The target is SycN, a type III secretion chaperone from Chitinimonas.

Target sequence: MSWSAQTLSDFGRQMGMEDLSFNHNGVARFDFADGGSMGIELKSEVVLIYLIRPLGYHGETARQKALRLADRRQGWSMPIQVGCMGANKLIFLTRLPERSFTLPALEEALDLLNRLHQMAQDGR

Starting minibinder: MRRRRYRIRIFYMDEDGSINEFVFPVTDDDDDLKDLYNKLKKFTGKGKLIAIEIDTDDDDDDDEILKLLMKILKI

Predicted structure:
Amino acid sequence: MSWSAQTLSDFGRQMGMEDLSFNHNGVARFDFADGGSMGIELKSEVVLIYLIRPLGYHGETARQKALRLADRRQGWSMPIQVGCMGANKLIFLTRLPERSFTLPALEEALDLLNRLHQMAQDGR
Amino acid sequence: MRRRRYRIRIFYMDEDGSINEFVFPVTDDDDDLKDLYNKLKKFTGKGKLIAIEIDTDDDDDDDEILKLLMKILKI
């Protein structure tokens, strides 16, 4: 998996995430100071990419918005899954084919996941 | 008569932090959604279910599927 390790290394250098590497299960995870995190996991033939963010006091509204945002009819450029990590965190996931796991594709995926979190929690 | 086909993906994070995927194939039985809901309640009671994706090729069913997801993810 040196190709995937190179992509991750390049991403980490670009983003200032110096310790970002895959563990023995193929998982790379980075925890943010605000309690959120991102993760990348190597599976057979796909790479999972996910972003976890804390929910505010109005988490019920944010969860409902997130479900509507993950609806296939929204037409996002890649498949989107939504979920919860316990009572206080929201997760969005996507996947790339392993052969498409490049720095531009990873950046596009994380930008989309971050935008989805912003839209779910925009205060409306 | 058009047959319904659903694929339900459940994303489950284990103790090692790996995300595991469990896929339910769905038949053309109209009661399959009730059976699926009962199965999925077991996962939400464990506190380890993280995400659900429902993949269908019938747009008319999306509202019913969304209602199911909202029930499951409220937990």

Every structure and binding effect here is a computed estimate, not a measurement.

We begin with the binder's Ile50 to Met and Leu69 to Val, and predicted affinity is essentially unchanged. Neither the starting design nor this mutant settles into a reliable pose, so we have no contacts to interpret. The start remains our baseline.

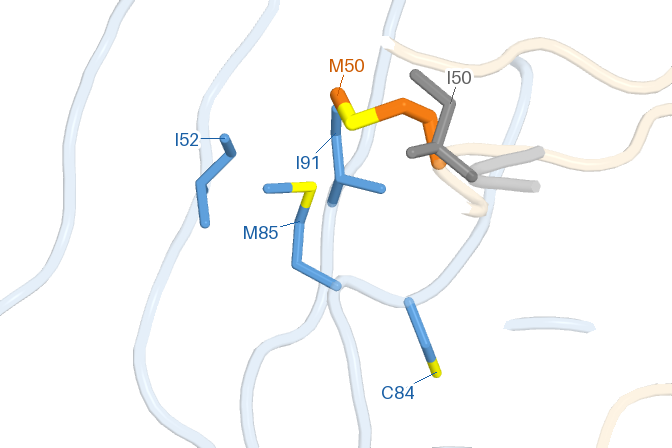
Ile50 to Met near the target's Ile52, Cys84, Met85 and Ile91, with the old side chain gray, the new one orange and target residues blue. Dashes in these pictures mark polar contacts in a single prediction; some don't hold up in repeat predictions, and the text doesn't count them.

Compared with the baseline, the binder carrying Leu73 to Trp shows a predicted gain in affinity. A defined pose now appears. Trp73, in the binder's second helix, lies against the target's Leu67, Gly83 and Cys84 and makes a backbone hydrogen bond with its Arg63. The broad ring probably covers this patch better than leucine can. This becomes the baseline.

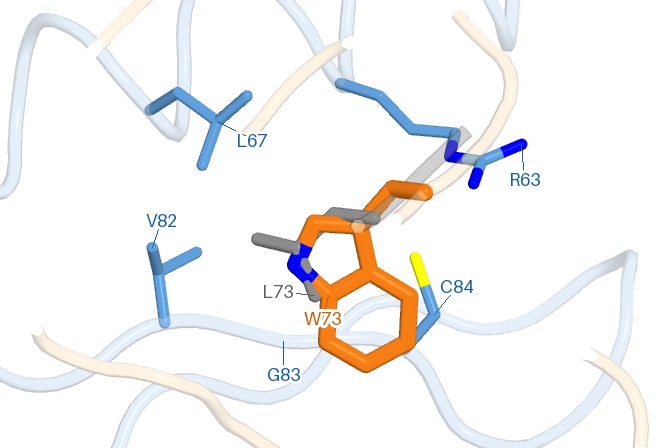
Leu73 to Trp, with the target's Arg63, Leu67, Val82, Gly83 and Cys84.

Carrying Glu21 to Arg, Ala51 to Met and Asp62 to Phe, the binder is expected to attach more firmly. In its third strand, Met51 reaches the target's hydrophobic Val82, Ile91 and Leu93, where alanine made only glancing contact. Phe62 gives up a salt bridge to the target's Arg73, but removes a negative charge near its Asp71 and rests against that residue and Arg68. Arg21 looks unhelpful, turning a salt bridge with the target's Arg95 into repulsion. We cannot divide the credit, and all three go forward.

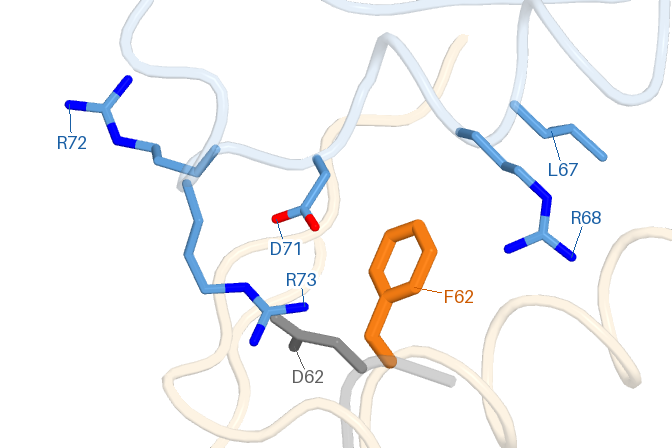
Asp62 to Phe, with the target's Leu67, Arg68, Asp71, Arg72 and Arg73.

Against that baseline, the mutant with Asp16 to Glu and Asp57 to Val loses on predicted affinity. Both are loop positions. Glu16 gains a hydrogen bond to the target's Asn25, while Val57 loses a faint contact with its Arg73. Elsewhere, the backbone hydrogen bond from the binder's Ile52 to the target's Val82 disappears, which may outweigh the gain. We keep neither substitution.

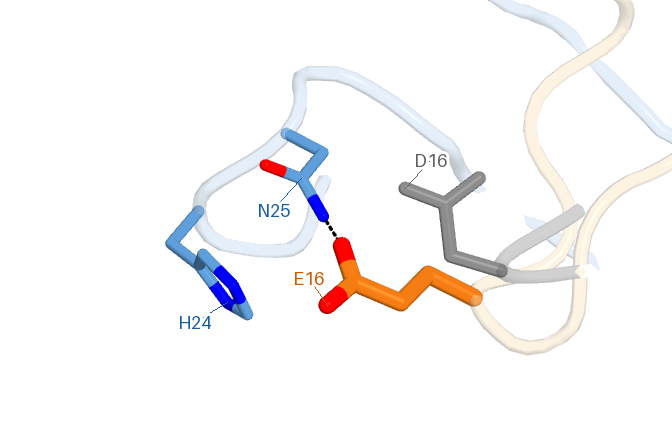
Asp16 to Glu, with the target's His24 and Asn25.

Swap in Ile52 to Val, Asp63 to Glu and Leu66 to Tyr, and we get a stronger binder in the prediction. Val52 keeps the backbone bond to the target's Val82, and Tyr66, like the leucine, leans on the target's Leu67 and Arg68. The longer Glu63 forms a salt bridge with that arginine, which aspartate only brushed. That is a plausible contributor, though not isolated, and the trio joins the baseline.

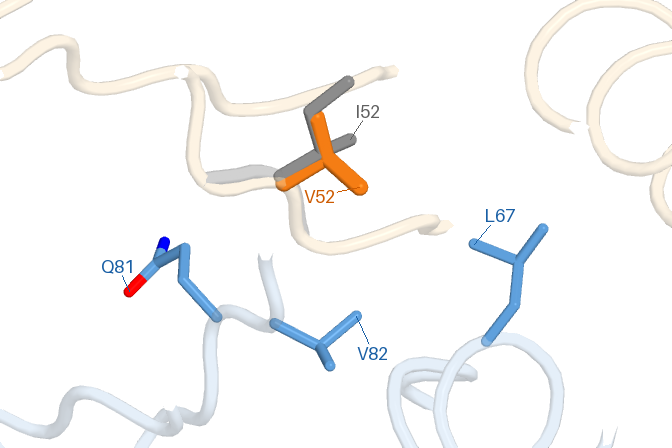
Ile52 to Val, with the target's Leu67, Gln81 and Val82.

For Ile50 to Val, the computed verdict is a decline from the baseline. Either side chain, on the third strand, only grazes the target's Val82, Gly83 and Cys84, so the local contacts do not explain it. The baseline keeps isoleucine.

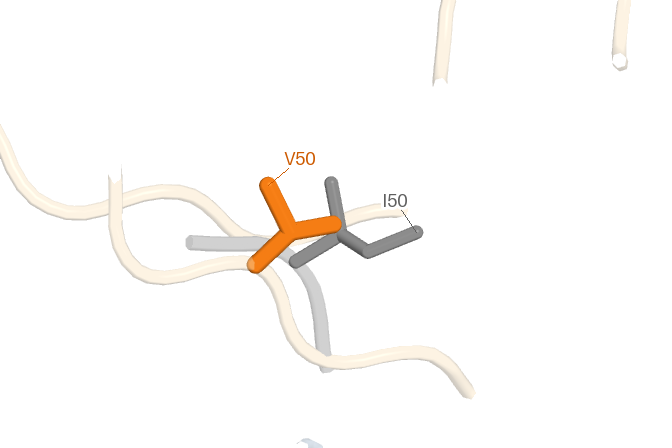
Ile50 to Val, with no target residue close enough to draw.

Predicted affinity after Met51 to Ala and Met70 to Asp is sharply reduced. Ala51 retains the target's Val82 but no longer reaches its Gln81, Ile91 or Leu93. Asp70, in the second helix, finds a salt bridge with the target's Arg63, yet that does not rescue the pair. Either substitution could be responsible, and we drop both.

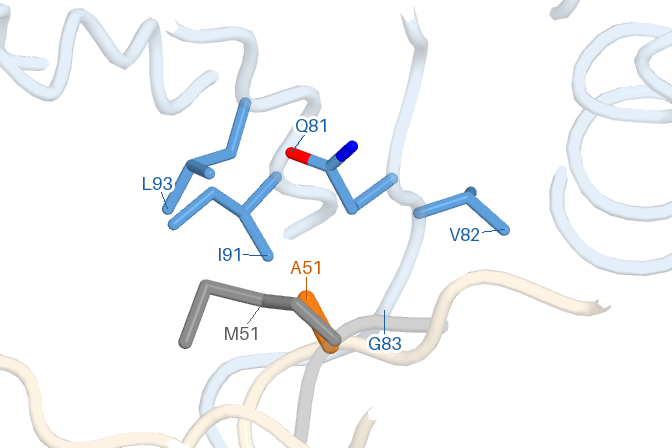
Met51 to Ala, with the target's Gln81, Val82, Gly83, Ile91 and Leu93.

Compared with the baseline, the binder carrying only Met70 to Asp shows a large loss of predicted affinity. Methionine lightly touched the target's Gln64 and Leu67, whereas aspartate leaves no reliable pose. A charge may be costly beside that leucine, or aspartate may weaken the binder's helix. Met70 stays, and since this substitution is damaging alone, we cannot pin the previous loss on Ala51.

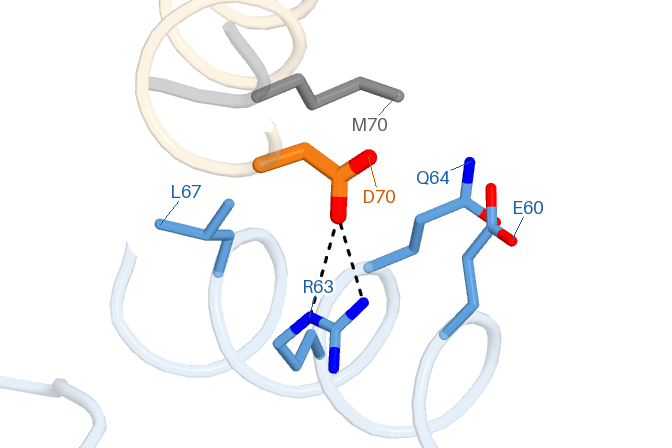
Met70 to Asp, with the target's Glu60, Arg63, Gln64 and Leu67.

Carrying Ser18 to Thr, Thr44 to Arg and Ile50 to Val, the binder is expected to attach far less firmly. Thr18, in the second strand, sits closer against the target's Asn25 and Glu41. Position 44, in the first helix, makes no steady contact either way, and Val50 still only skims the target. The binder's Phe11 loses its packing on the target's Leu93 and Arg95, but we cannot say which substitution causes that. None is kept.

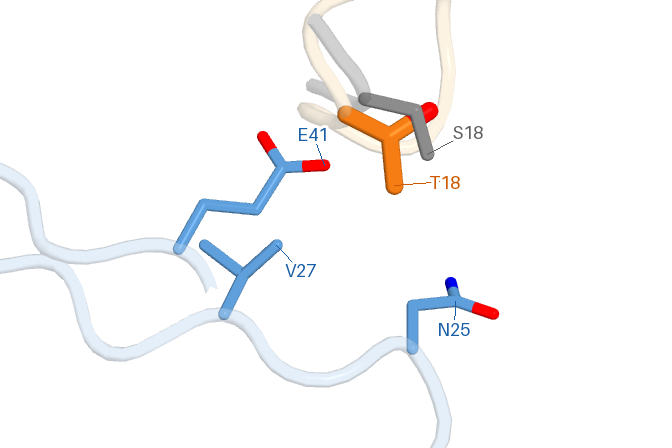
Ser18 to Thr, with the target's Asn25, Val27 and Glu41.

The mutant with Glu63 to Met and Tyr66 to Arg loses heavily to the baseline on predicted affinity. No dependable pose remains. The pair removes the acid that bridged to the target's Arg68 and replaces the ring beside it with a positive charge, so repulsion is a reasonable suspicion. The baseline stands.

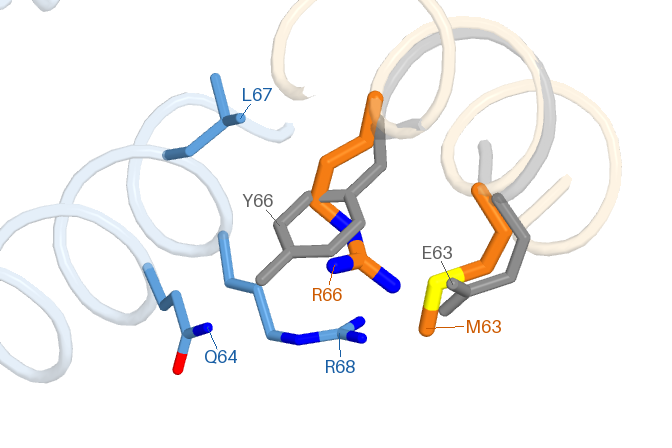
Tyr66 to Arg and Glu63 to Met, laid onto the earlier design's pose, with the target's Gln64, Leu67 and Arg68.

Swap in Leu49 to Gly, Ile50 to Leu and Ile75 to Leu, and the modelled result is a much weaker binder. Leu49, in a loop, covered the target's Met85 and Ile91, and glycine has no side chain to do so. Leu50 remains peripheral, while terminal Leu75 keeps the target's Arg63 and Gln64 and adds its Glu60. Lost hydrophobic cover is a likely cause, though unproven, and we discard all three.

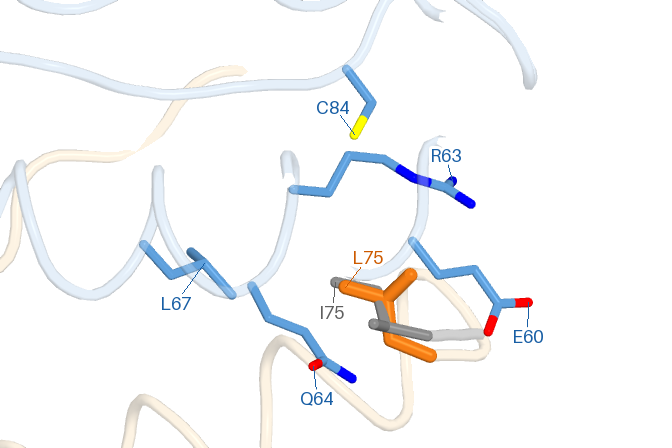
Ile75 to Leu, with the target's Glu60, Arg63, Gln64, Leu67 and Cys84.

For Phe11 to Tyr, Ile19 to Val and Leu69 to Phe, the computed verdict is no real departure from the baseline. Tyr11 keeps the target's Gln81 and Leu93, trading its Arg95 for Leu48. Val19 loses the target's Tyr50 but preserves backbone hydrogen bonds with its Glu41 and Lys43. Phe69 meets the target's Leu67 as leucine did. These similar side chains seem to do similar jobs, and the baseline stays.

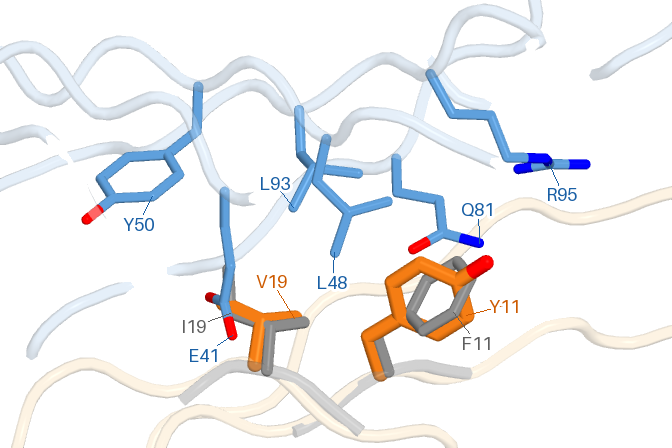
Ile19 to Val and Phe11 to Tyr, with the target's Glu41, Leu48, Tyr50, Gln81, Leu93 and Arg95.

Predicted affinity after Glu53 to Gly and Asp59 to Glu is improved. Gly53, in the third strand, surrenders a salt bridge to the target's Arg72, but the binder's Asp57 picks one up. Glu59 retains the bridge to the target's Arg73 and adds packing against it. The acids may now be better placed for these arginines, and both substitutions enter the baseline.

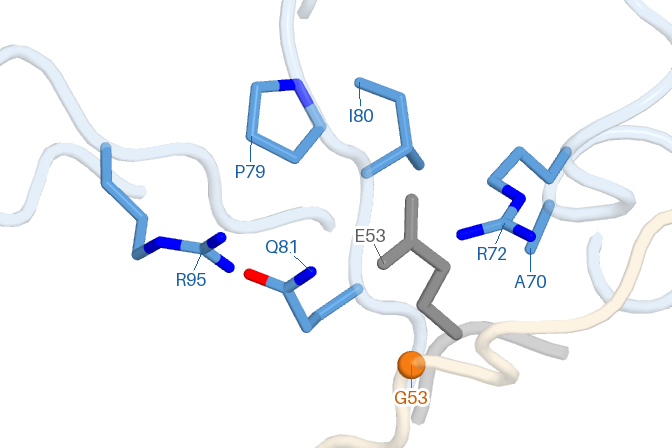
Glu53 to Gly, with the target's Arg72, Ile80, Gln81 and Arg95.

Compared with this baseline, the binder carrying Ser18 to Thr, Thr44 to Arg and Asp61 to Pro shows a steep loss of predicted affinity. Thr18 makes only light contacts and Arg44 no steady ones. Pro61 meets the target's Arg73, while the binder's Glu59 loses its hold there. Proline may distort the second helix, but it is not tested alone. We keep none of them.

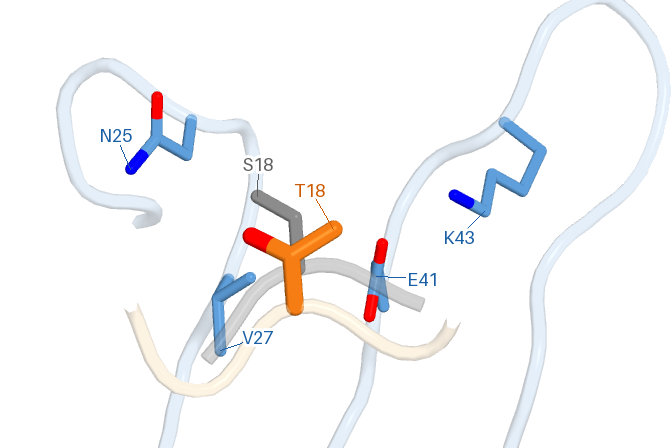
Ser18 to Thr, with the target's Asn25, Val27, Glu41 and Lys43.

Carrying just Thr44 to Arg, the binder is expected to attach much less firmly. Neither residue steadily touches the target, so the contacts offer little explanation, and the effect may run through the binder's own fold. This substitution could account for the losses in both earlier mutants containing it. Thr44 stays.

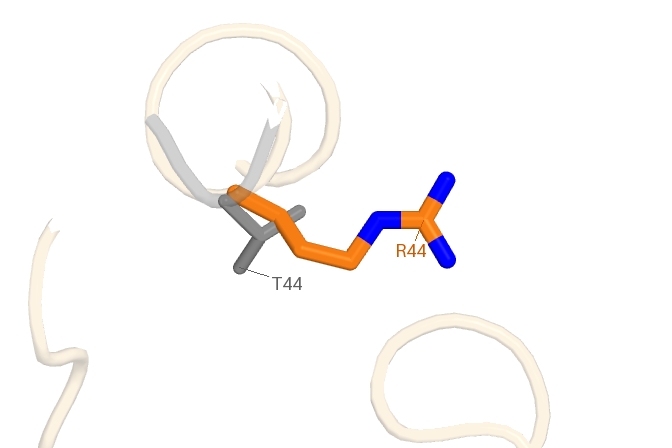
Thr44 to Arg, with no target residue close enough to draw.

Against the baseline, the mutant with Asp55 to Glu and Met70 to Asp loses by a wide margin on predicted affinity. Asp55 had brushed the target's Arg72 and Met70 had rested on its Gln64, but now the pose becomes uncertain. This echoes Asp70 alone, so we learn little about Glu55, and neither is kept.

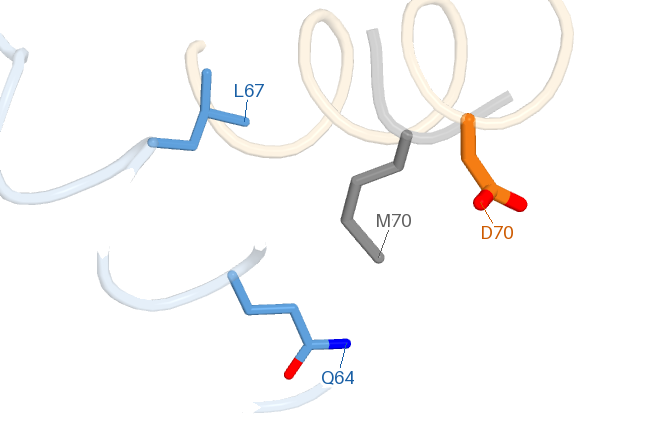
Met70 to Asp, with the target's Gln64 and Leu67.

The best design is therefore the baseline that took in Gly53 and Glu59, with a confidently modelled interface and far better predicted binding than the start.

Final sequence: MRRRRYRIRIFYMDEDGSINRFVFPVTDDDDDLKDLYNKLKKFTGKGKLIMVGIDTDDEDDFEEIYKLLMKIWKI

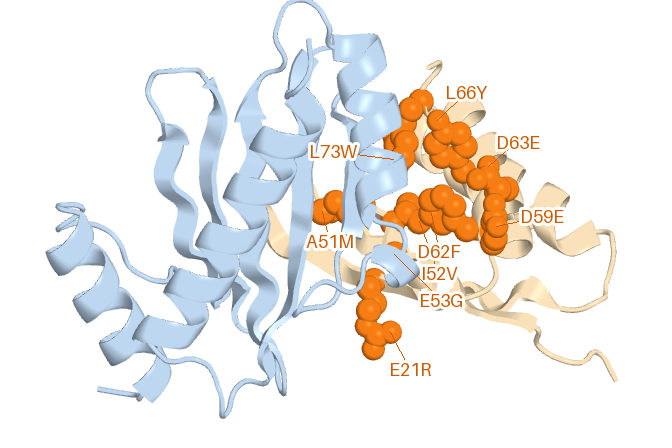
The final complex, with the target pale blue, the binder pale orange and side chains that differ from the start as orange spheres.

So what does SycN want? The predictions favor hydrophobic cover for its strands, from binder residues Phe11, Met13, Ile19, Leu49 and Met51 over the target's Leu48, Tyr50, Met85, Ile91 and Leu93. Backbone hydrogen bonds from binder positions 19 and 52 hold that arrangement in place. The target's Leu67 and its neighbors suit bulky side chains: tryptophan at binder position 73, the one substitution that helped by itself, along with Phe62, Tyr66, Met70 and Ile75. Acids at binder positions 57, 59 and 63 pair with the target's Arg72, Arg73 and Arg68, respectively.

In the binder, the predictions argue against Asp70, Arg44 and Val50, each unfavorable alone, and less conclusively against Gly49, Pro61 and Met63 with Arg66. They favor charge pairing alongside intact hydrophobic packing, and caution even at positions that hardly meet the target.